Shaping a nanobody against a toxin-antitoxin translational repressor

Our target is a cytotoxic translational repressor of a toxin-antitoxin stability system, from Bacteria candidate phyla, possibly a single domain of it: MDKIEKFLAKLTAKERELVATLIRRAICGDLNGLDVKKLKGFGGLYRIRDGKIRVVFEKVDPVNKIVNVDFRDRVYKNL

Our starting binder is a nanobody of 125 residues: QVQLVESGGGLVQTGGSLRLSCAASGRLYYLEDMGWFRQAPGKEREFVSSIDWFGGSTFYANSVKGRFTISRDNAKNTVYLQMNSLKAEDTAVYYCAAREFGRGDPYNPANYNYWGQGTQVTVSS

Here is the predicted structure of the unmutated complex.
Amino acid sequence: MDKIEKFLAKLTAKERELVATLIRRAICGDLNGLDVKKLKGFGGLYRIRDGKIRVVFEKVDPVNKIVNVDFRDRVYKNL
Amino acid sequence: QVQLVESGGGLVQTGGSLRLSCAASGRLYYLEDMGWFRQAPGKEREFVSSIDWFGGSTFYANSVKGRFTISRDNAKNTVYLQMNSLKAEDTAVYYCAAREFGRGDPYNPANYNYWGQGTQVTVSS
Repeated sequence: MDKIEKFLAKLTAKERELVATLIRRAICGDLNGLDVKKLKGFGGLYRIRDGKIRVVFEKVDPVNKIVNVDFRDRVYKNL
Repeated sequence: QVQLVESGGGLVQTGGSLRLSCAASGRLYYLEDMGWFRQAPGKEREFVSSIDWFGGSTFYANSVKGRFTISRDNAKNTVYLQMNSLKAEDTAVYYCAAREFGRGDPYNPANYNYWGQGTQVTVSS
């Protein structure tokens, strides 16, 4: 099972809805109002932060690529 | 990346009911929606119903509105099609399908990335 799917499987229903919204917004590039930061040293990676949740994505065409989703610093492991 | 497994097809009399199930597994976080298409002998595959993966909004072909209900069990990653008041014209192979985000409108089967094997529904008099 994909590591992102394993993470999503551990969440409550409410947490899964929030994370799914963040993932969809990242894929679409709909970033207004989100806490977004470009990751230094990773060449085109960005992260969304919402509470303890982090979504790392890569800006590419036609839709952005989800790289990892996890809690806080765990999202950066093995990037 | 996504596997779809259908069940629940069969033979039923006019006016009867069936419930189809489609269990999804794999990389589901890129899905925009899941839905059902059907194909009668000698006909093209046609849209029946879909449900948004995230928002739960439901859509139906005019020919099935009021008779069919699509739903989803998020815990099981399973989509259901409840078919009531079945008619002979509903006889077809029913296919579960999943569409990734960015693939176009949900009514065109060419926009769906993943398909089940199909399950036969036969409605007899």

The site takes in the target's helical residues I4, E5, L8, R16, E17, A20, T21, I23, R24, I27 and C28, strand residues K65 and I66, and loop residues D2, V63 and N64. Numbering runs sequentially along each chain, without an antibody scheme. All the structures and binding effects we discuss are computed, and none is measured.

We begin with R27K/F54I, in the binder's CDR1 and CDR2. The model cannot place the starting nanobody reliably, so neither old residue has a known partner. This candidate is predicted to bind about as well as the start. Its position is just as uncertain, and we keep the original.

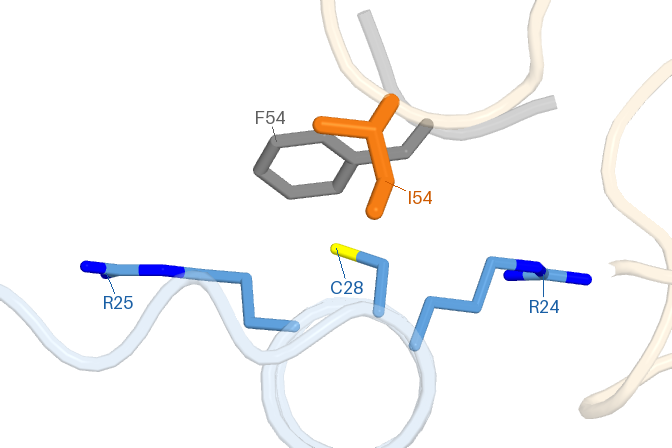
F54I near target R24, R25 and C28, with the old binder laid onto the new pose; old side chains are gray, new ones orange and target residues blue. The close-ups each come from a single predicted structure, whose polar contacts are dashed; the description keeps to bonds found in a majority of the models.

E32I replaces an acidic CDR1 residue, also without known partners, with a hydrophobic one. In silico, it makes little difference. There is still no dependable pose to interpret, and the start stays.

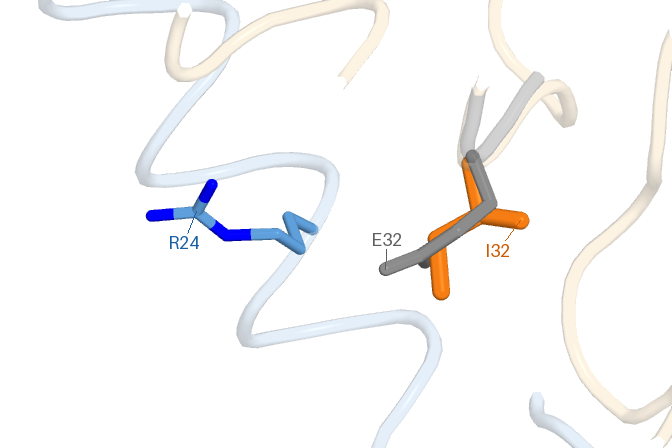
E32I beside target R24.

Now take E32D/F54L, which shortens that acid and puts leucine in place of the unplaced CDR2 aromatic. This candidate is predicted to bind better and becomes the best design so far. A pose emerges, with binder L54 against target R25, while D32 has no consistent partner. Leucine may fit this surface more easily than a rigid ring, but we cannot divide the credit between the mutations.

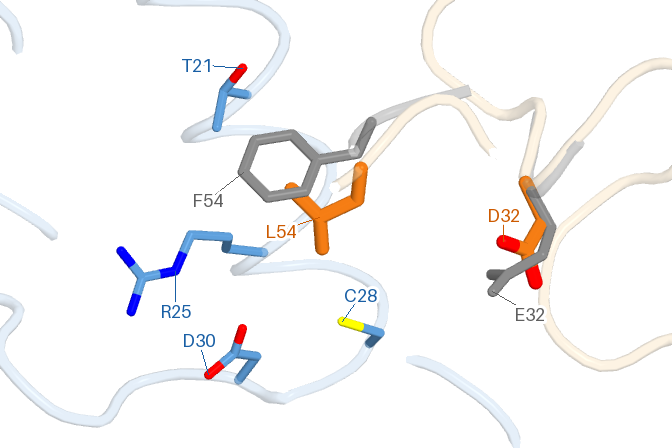
F54L and E32D with target T21, R25, C28 and D30, the old binder laid onto the new pose.

On that background comes R27K/F101I/A110E. Binder R27 lies against target E5 and hydrogen bonds to it through the backbone. In CDR3, F101 rests on target R24, I27 and C28, while A110 makes no lasting contact. The candidate outperforms the best design so far in silico, and we carry all three mutations forward.

The pose shifts. Binder K27 only grazes target D2 and E5, I101 keeps R24 and I27, and E110 stays out of contact. Binder L28 and L31 lose their backbone hydrogen bonds to target R24, and W53 leaves it too. Instead, the backbones of L28 and Y29 bond to target E5, and Y29 settles against D2. In this pose binder D32 forms a salt bridge with R24. The gain plausibly comes from this reseating of CDR1, though no single mutation can claim it.

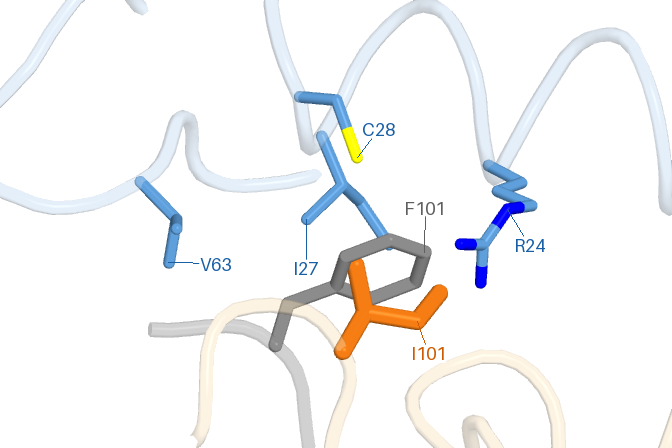
F101I among target R24, I27, C28 and V63.

Next is Y29F/L54F. Binder Y29 hydrogen bonds to target D2 and nestles against D2, I4, E5, L8 and I23, while L54 lies on A20 and R24. By the model, this candidate is far less likely to bind, and no reliable pose remains. Phenylalanine lacks the hydroxyl that can bond to D2, and a ring at 54 may crowd the helix. Either could be responsible.

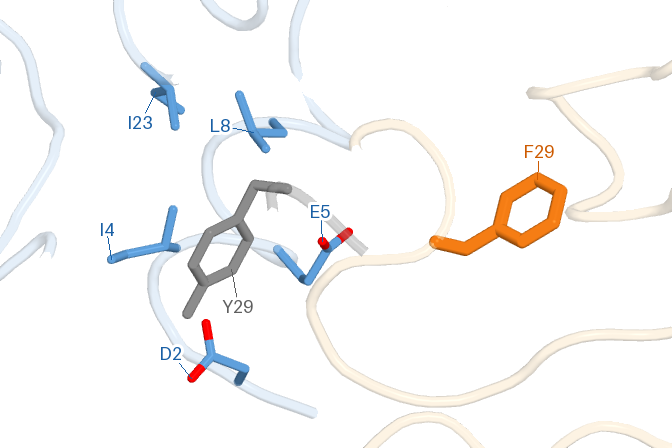
Y29F with target D2, I4, E5, L8 and I23, the variant laid onto the earlier design's pose.

R103P changes a binder CDR3 residue that has no regular contact with the target. It is predicted to bind worse, so arginine stays. Proline makes no steady contact either, which leaves the result unexplained at the interface, although it may restrict the loop's shape.

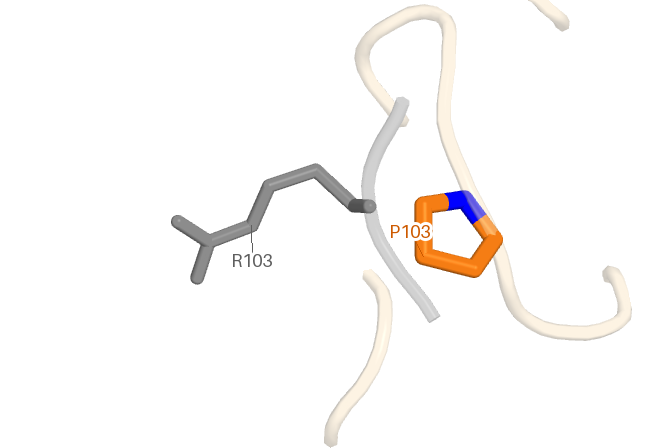
R103P, with no target residue close enough to draw.

Y29F/I101V again removes the hydroxyl near target D2, and trims the binder isoleucine that covers target R24 and I27. The candidate underperforms badly in silico, and the model can no longer place it. The shared Y29F makes the hydroxyl a suspect, but that mutation is never tested alone, and valine's shorter reach could also matter.

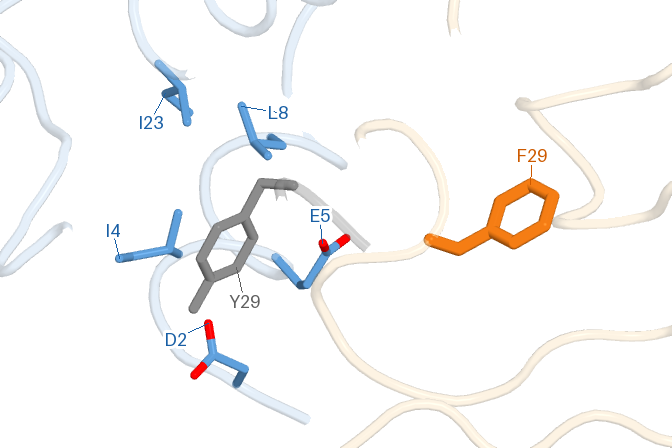
Y29F in the variant, laid onto the earlier design's pose, with target D2, I4, E5, L8 and I23.

Y30S addresses the neighboring binder tyrosine, which leans on target I27 and I66 and hydrogen bonds to the backbone of I66. Predicted binding is much worse, with no trustworthy pose. Serine keeps a hydroxyl, but it probably cannot reach that backbone or cover the isoleucines as a ring does.

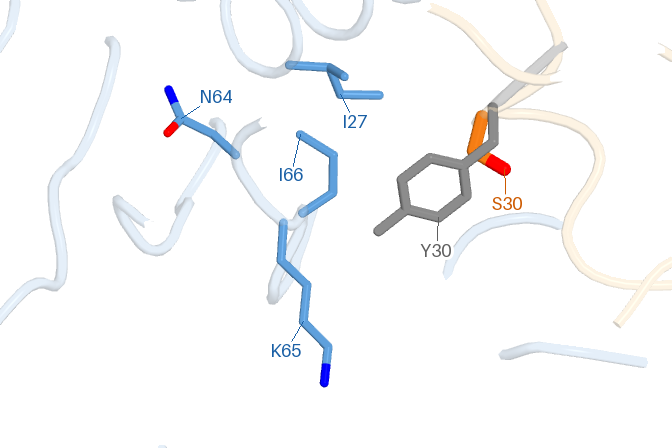
Y30S near target I27, N64, K65 and I66.

With D32S, we take the charge off the binder's salt bridge partner for target R24. The model finds this candidate much less likely to bind and gives it no settled position. Since serine is small and polar too, the likely missing ingredient is the negative charge facing the arginine.

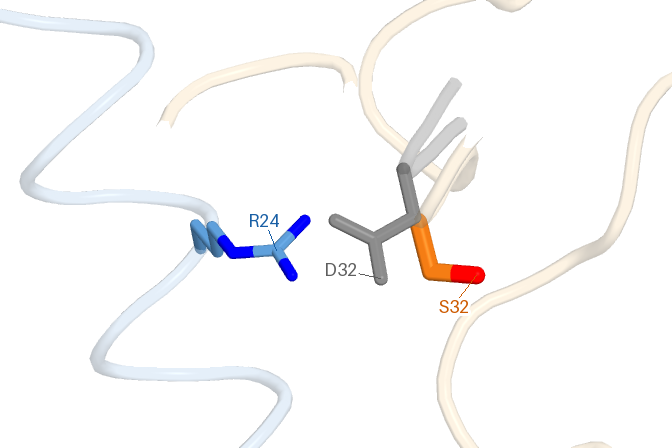
D32S beside target R24.

Y29A strips away the binder ring that lies among target I4, L8 and I23, along with the hydroxyl near D2. This candidate is predicted to bind far worse, and its pose becomes uncertain. Here the mutation stands alone, so we can say that Y29 matters, probably because it serves a hydrophobic patch and a polar neighbor at once.

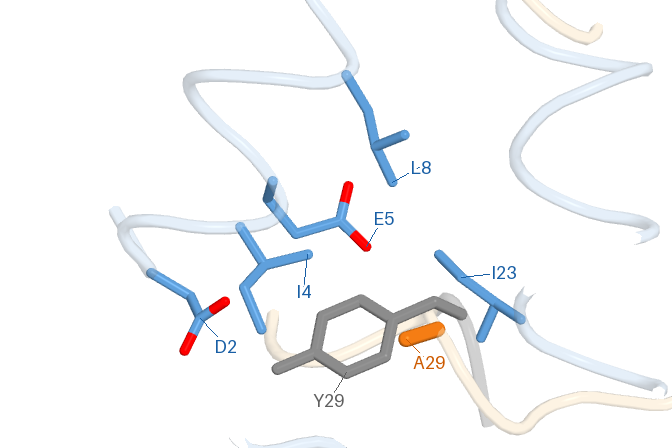
Y29A with target D2, I4, E5, L8 and I23, the variant laid onto the earlier design's pose.

G26K/L28K/Y30H reworks the binder's CDR1. G26 just brushes target E5, L28 touches E5 and bonds to it through the backbone, and Y30 spans I27 and I66. In silico, the candidate underperforms by a wide margin and has no dependable pose. Lysines near an acid might look attractive, but they could disturb the loop, and histidine may be a poor substitute against isoleucines. We cannot separate these effects.

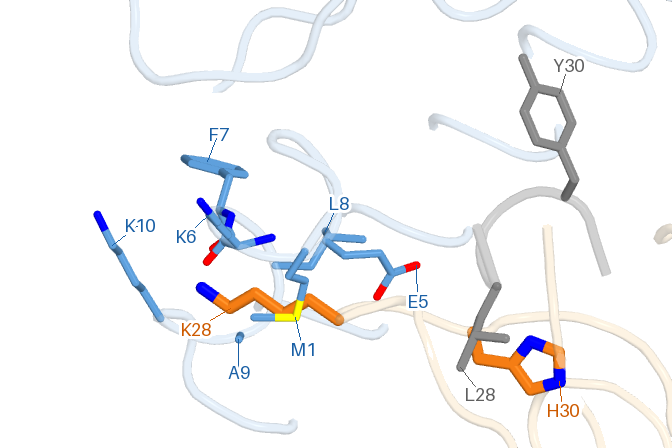
Y30H and L28K with target M1, E5, K6, F7, L8, A9 and K10, the variant laid onto the earlier design's pose.

D32G/D52S/I101P alters all three binder loops. D32 pairs with target R24, D52 has no steady partner, and I101 rests on R24 and I27. The result is far less likely to bind, by the model, which cannot position it. Losing the charge at 32 could be enough, as D32S suggests, though the other mutations may contribute.

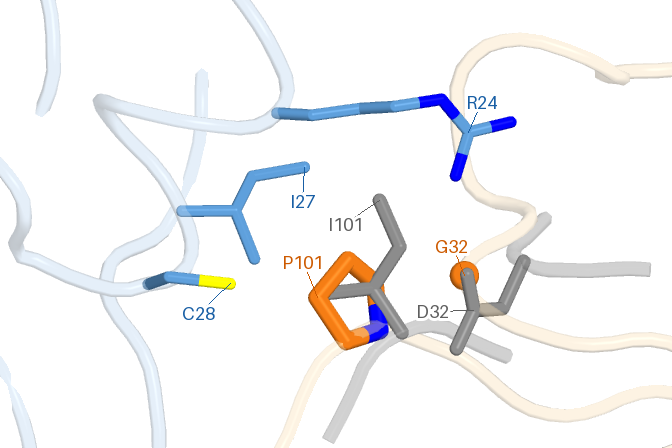
I101P and D32G near target R24, I27 and C28.

G26Q/L54M enlarges the binder glycine at the edge of target E5 and swaps the leucine on A20 and R24 for flexible methionine. It is predicted to bind much worse, again without a clear pose. Both candidates that replace G26 fare poorly, perhaps because the loop needs glycine's backbone freedom, but both carry other mutations.

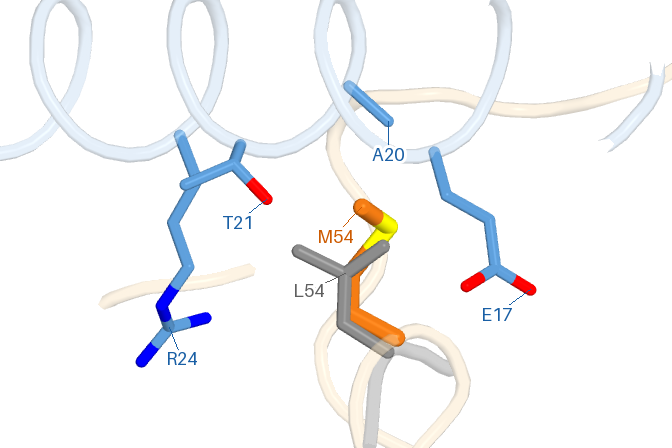
L54M with target E17, A20, T21 and R24, the variant laid onto the earlier design's pose.

M34I changes a binder residue at the end of CDR1 that has no persistent target contact. The candidate outperforms in silico and becomes the best design so far. Isoleucine also stays off the target, so contacts do not explain the gain. This position usually points into a nanobody's core, where a branched side chain might steady the loop.

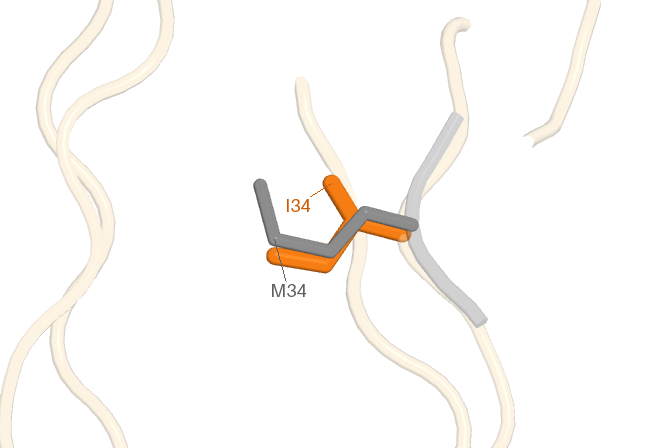
M34I, with no target residue in drawing range.

Adding D52A removes a binder CDR2 acid that likewise has no steady partner. This candidate is predicted to bind better, and we keep it. Alanine gains no contact, and nearby L54 even loses its hold on target R24. The loop may sit more comfortably without the charge, but the contacts offer no clear reason.

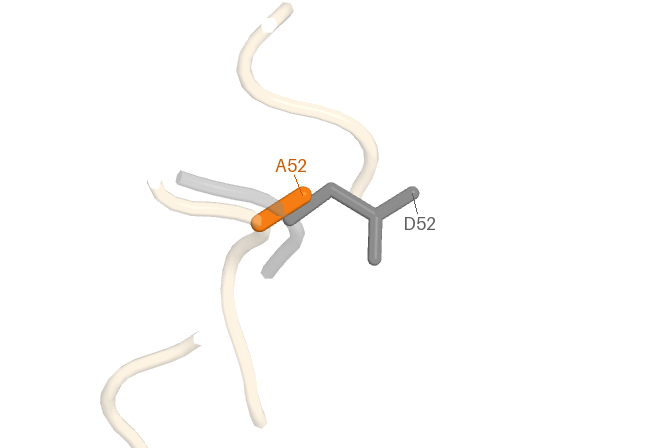
D52A, with no target residue near enough to show.

I101S puts a small polar side chain where the binder's isoleucine covers target R24 and I27. It underperforms in silico, so isoleucine stays. Serine only skims R24, I27, C28 and V63, and although binder L54 regains R24, that apparently does not repay the lost hydrophobic packing.

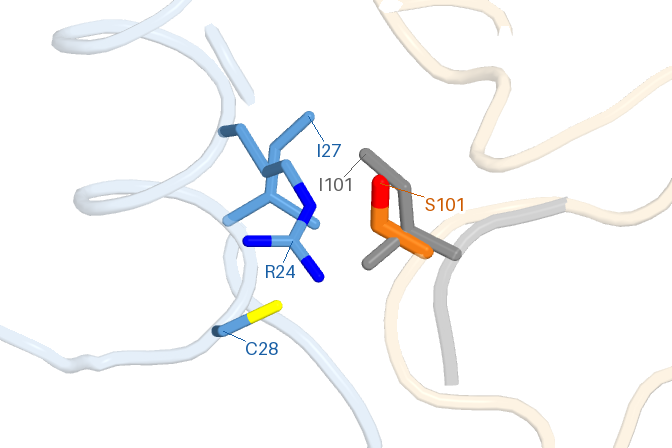
I101S near target R24, I27 and C28.

The best design overall carries R27K/E32D/M34I/D52A/F54L/F101I/A110E. It is predicted to bind far better than the start, with moderate confidence in its interface.

Its sequence is: QVQLVESGGGLVQTGGSLRLSCAASGKLYYLDDIGWFRQAPGKEREFVSSIAWLGGSTFYANSVKGRFTISRDNAKNTVYLQMNSLKAEDTAVYYCAAREIGRGDPYNPENYNYWGQGTQVTVSS

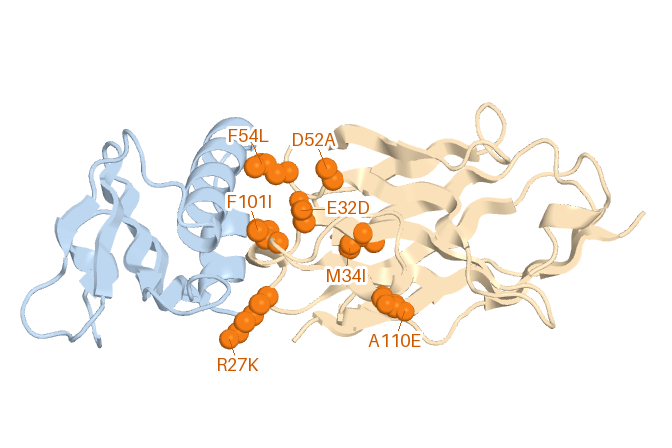
The whole final complex, with the target pale blue, the binder pale orange and side chains that differ from the start as orange spheres.

So what does this target want? The predictions favor a binder anchored by CDR1. They favor tyrosine at 29, bonding to target D2 and packing among I4, L8, I23 and I66, with the backbones of 28 and 29 bonding to E5. They favor another tyrosine at 30, covering I27 and I66, and aspartate at 32 opposite R24. Aliphatic side chains complete the interface, with binder L54 on target A20 and T21, and I101 on R24 and I27. Away from the contacts, isoleucine at 34 and alanine at 52 are preferred.

The predictions argue against shrinking either tyrosine, neutralizing D32, or placing serine at 101 or proline at 103. They also suggest caution in replacing G26 or L54 or removing the hydroxyl of Y29, though that evidence comes only from combined mutations.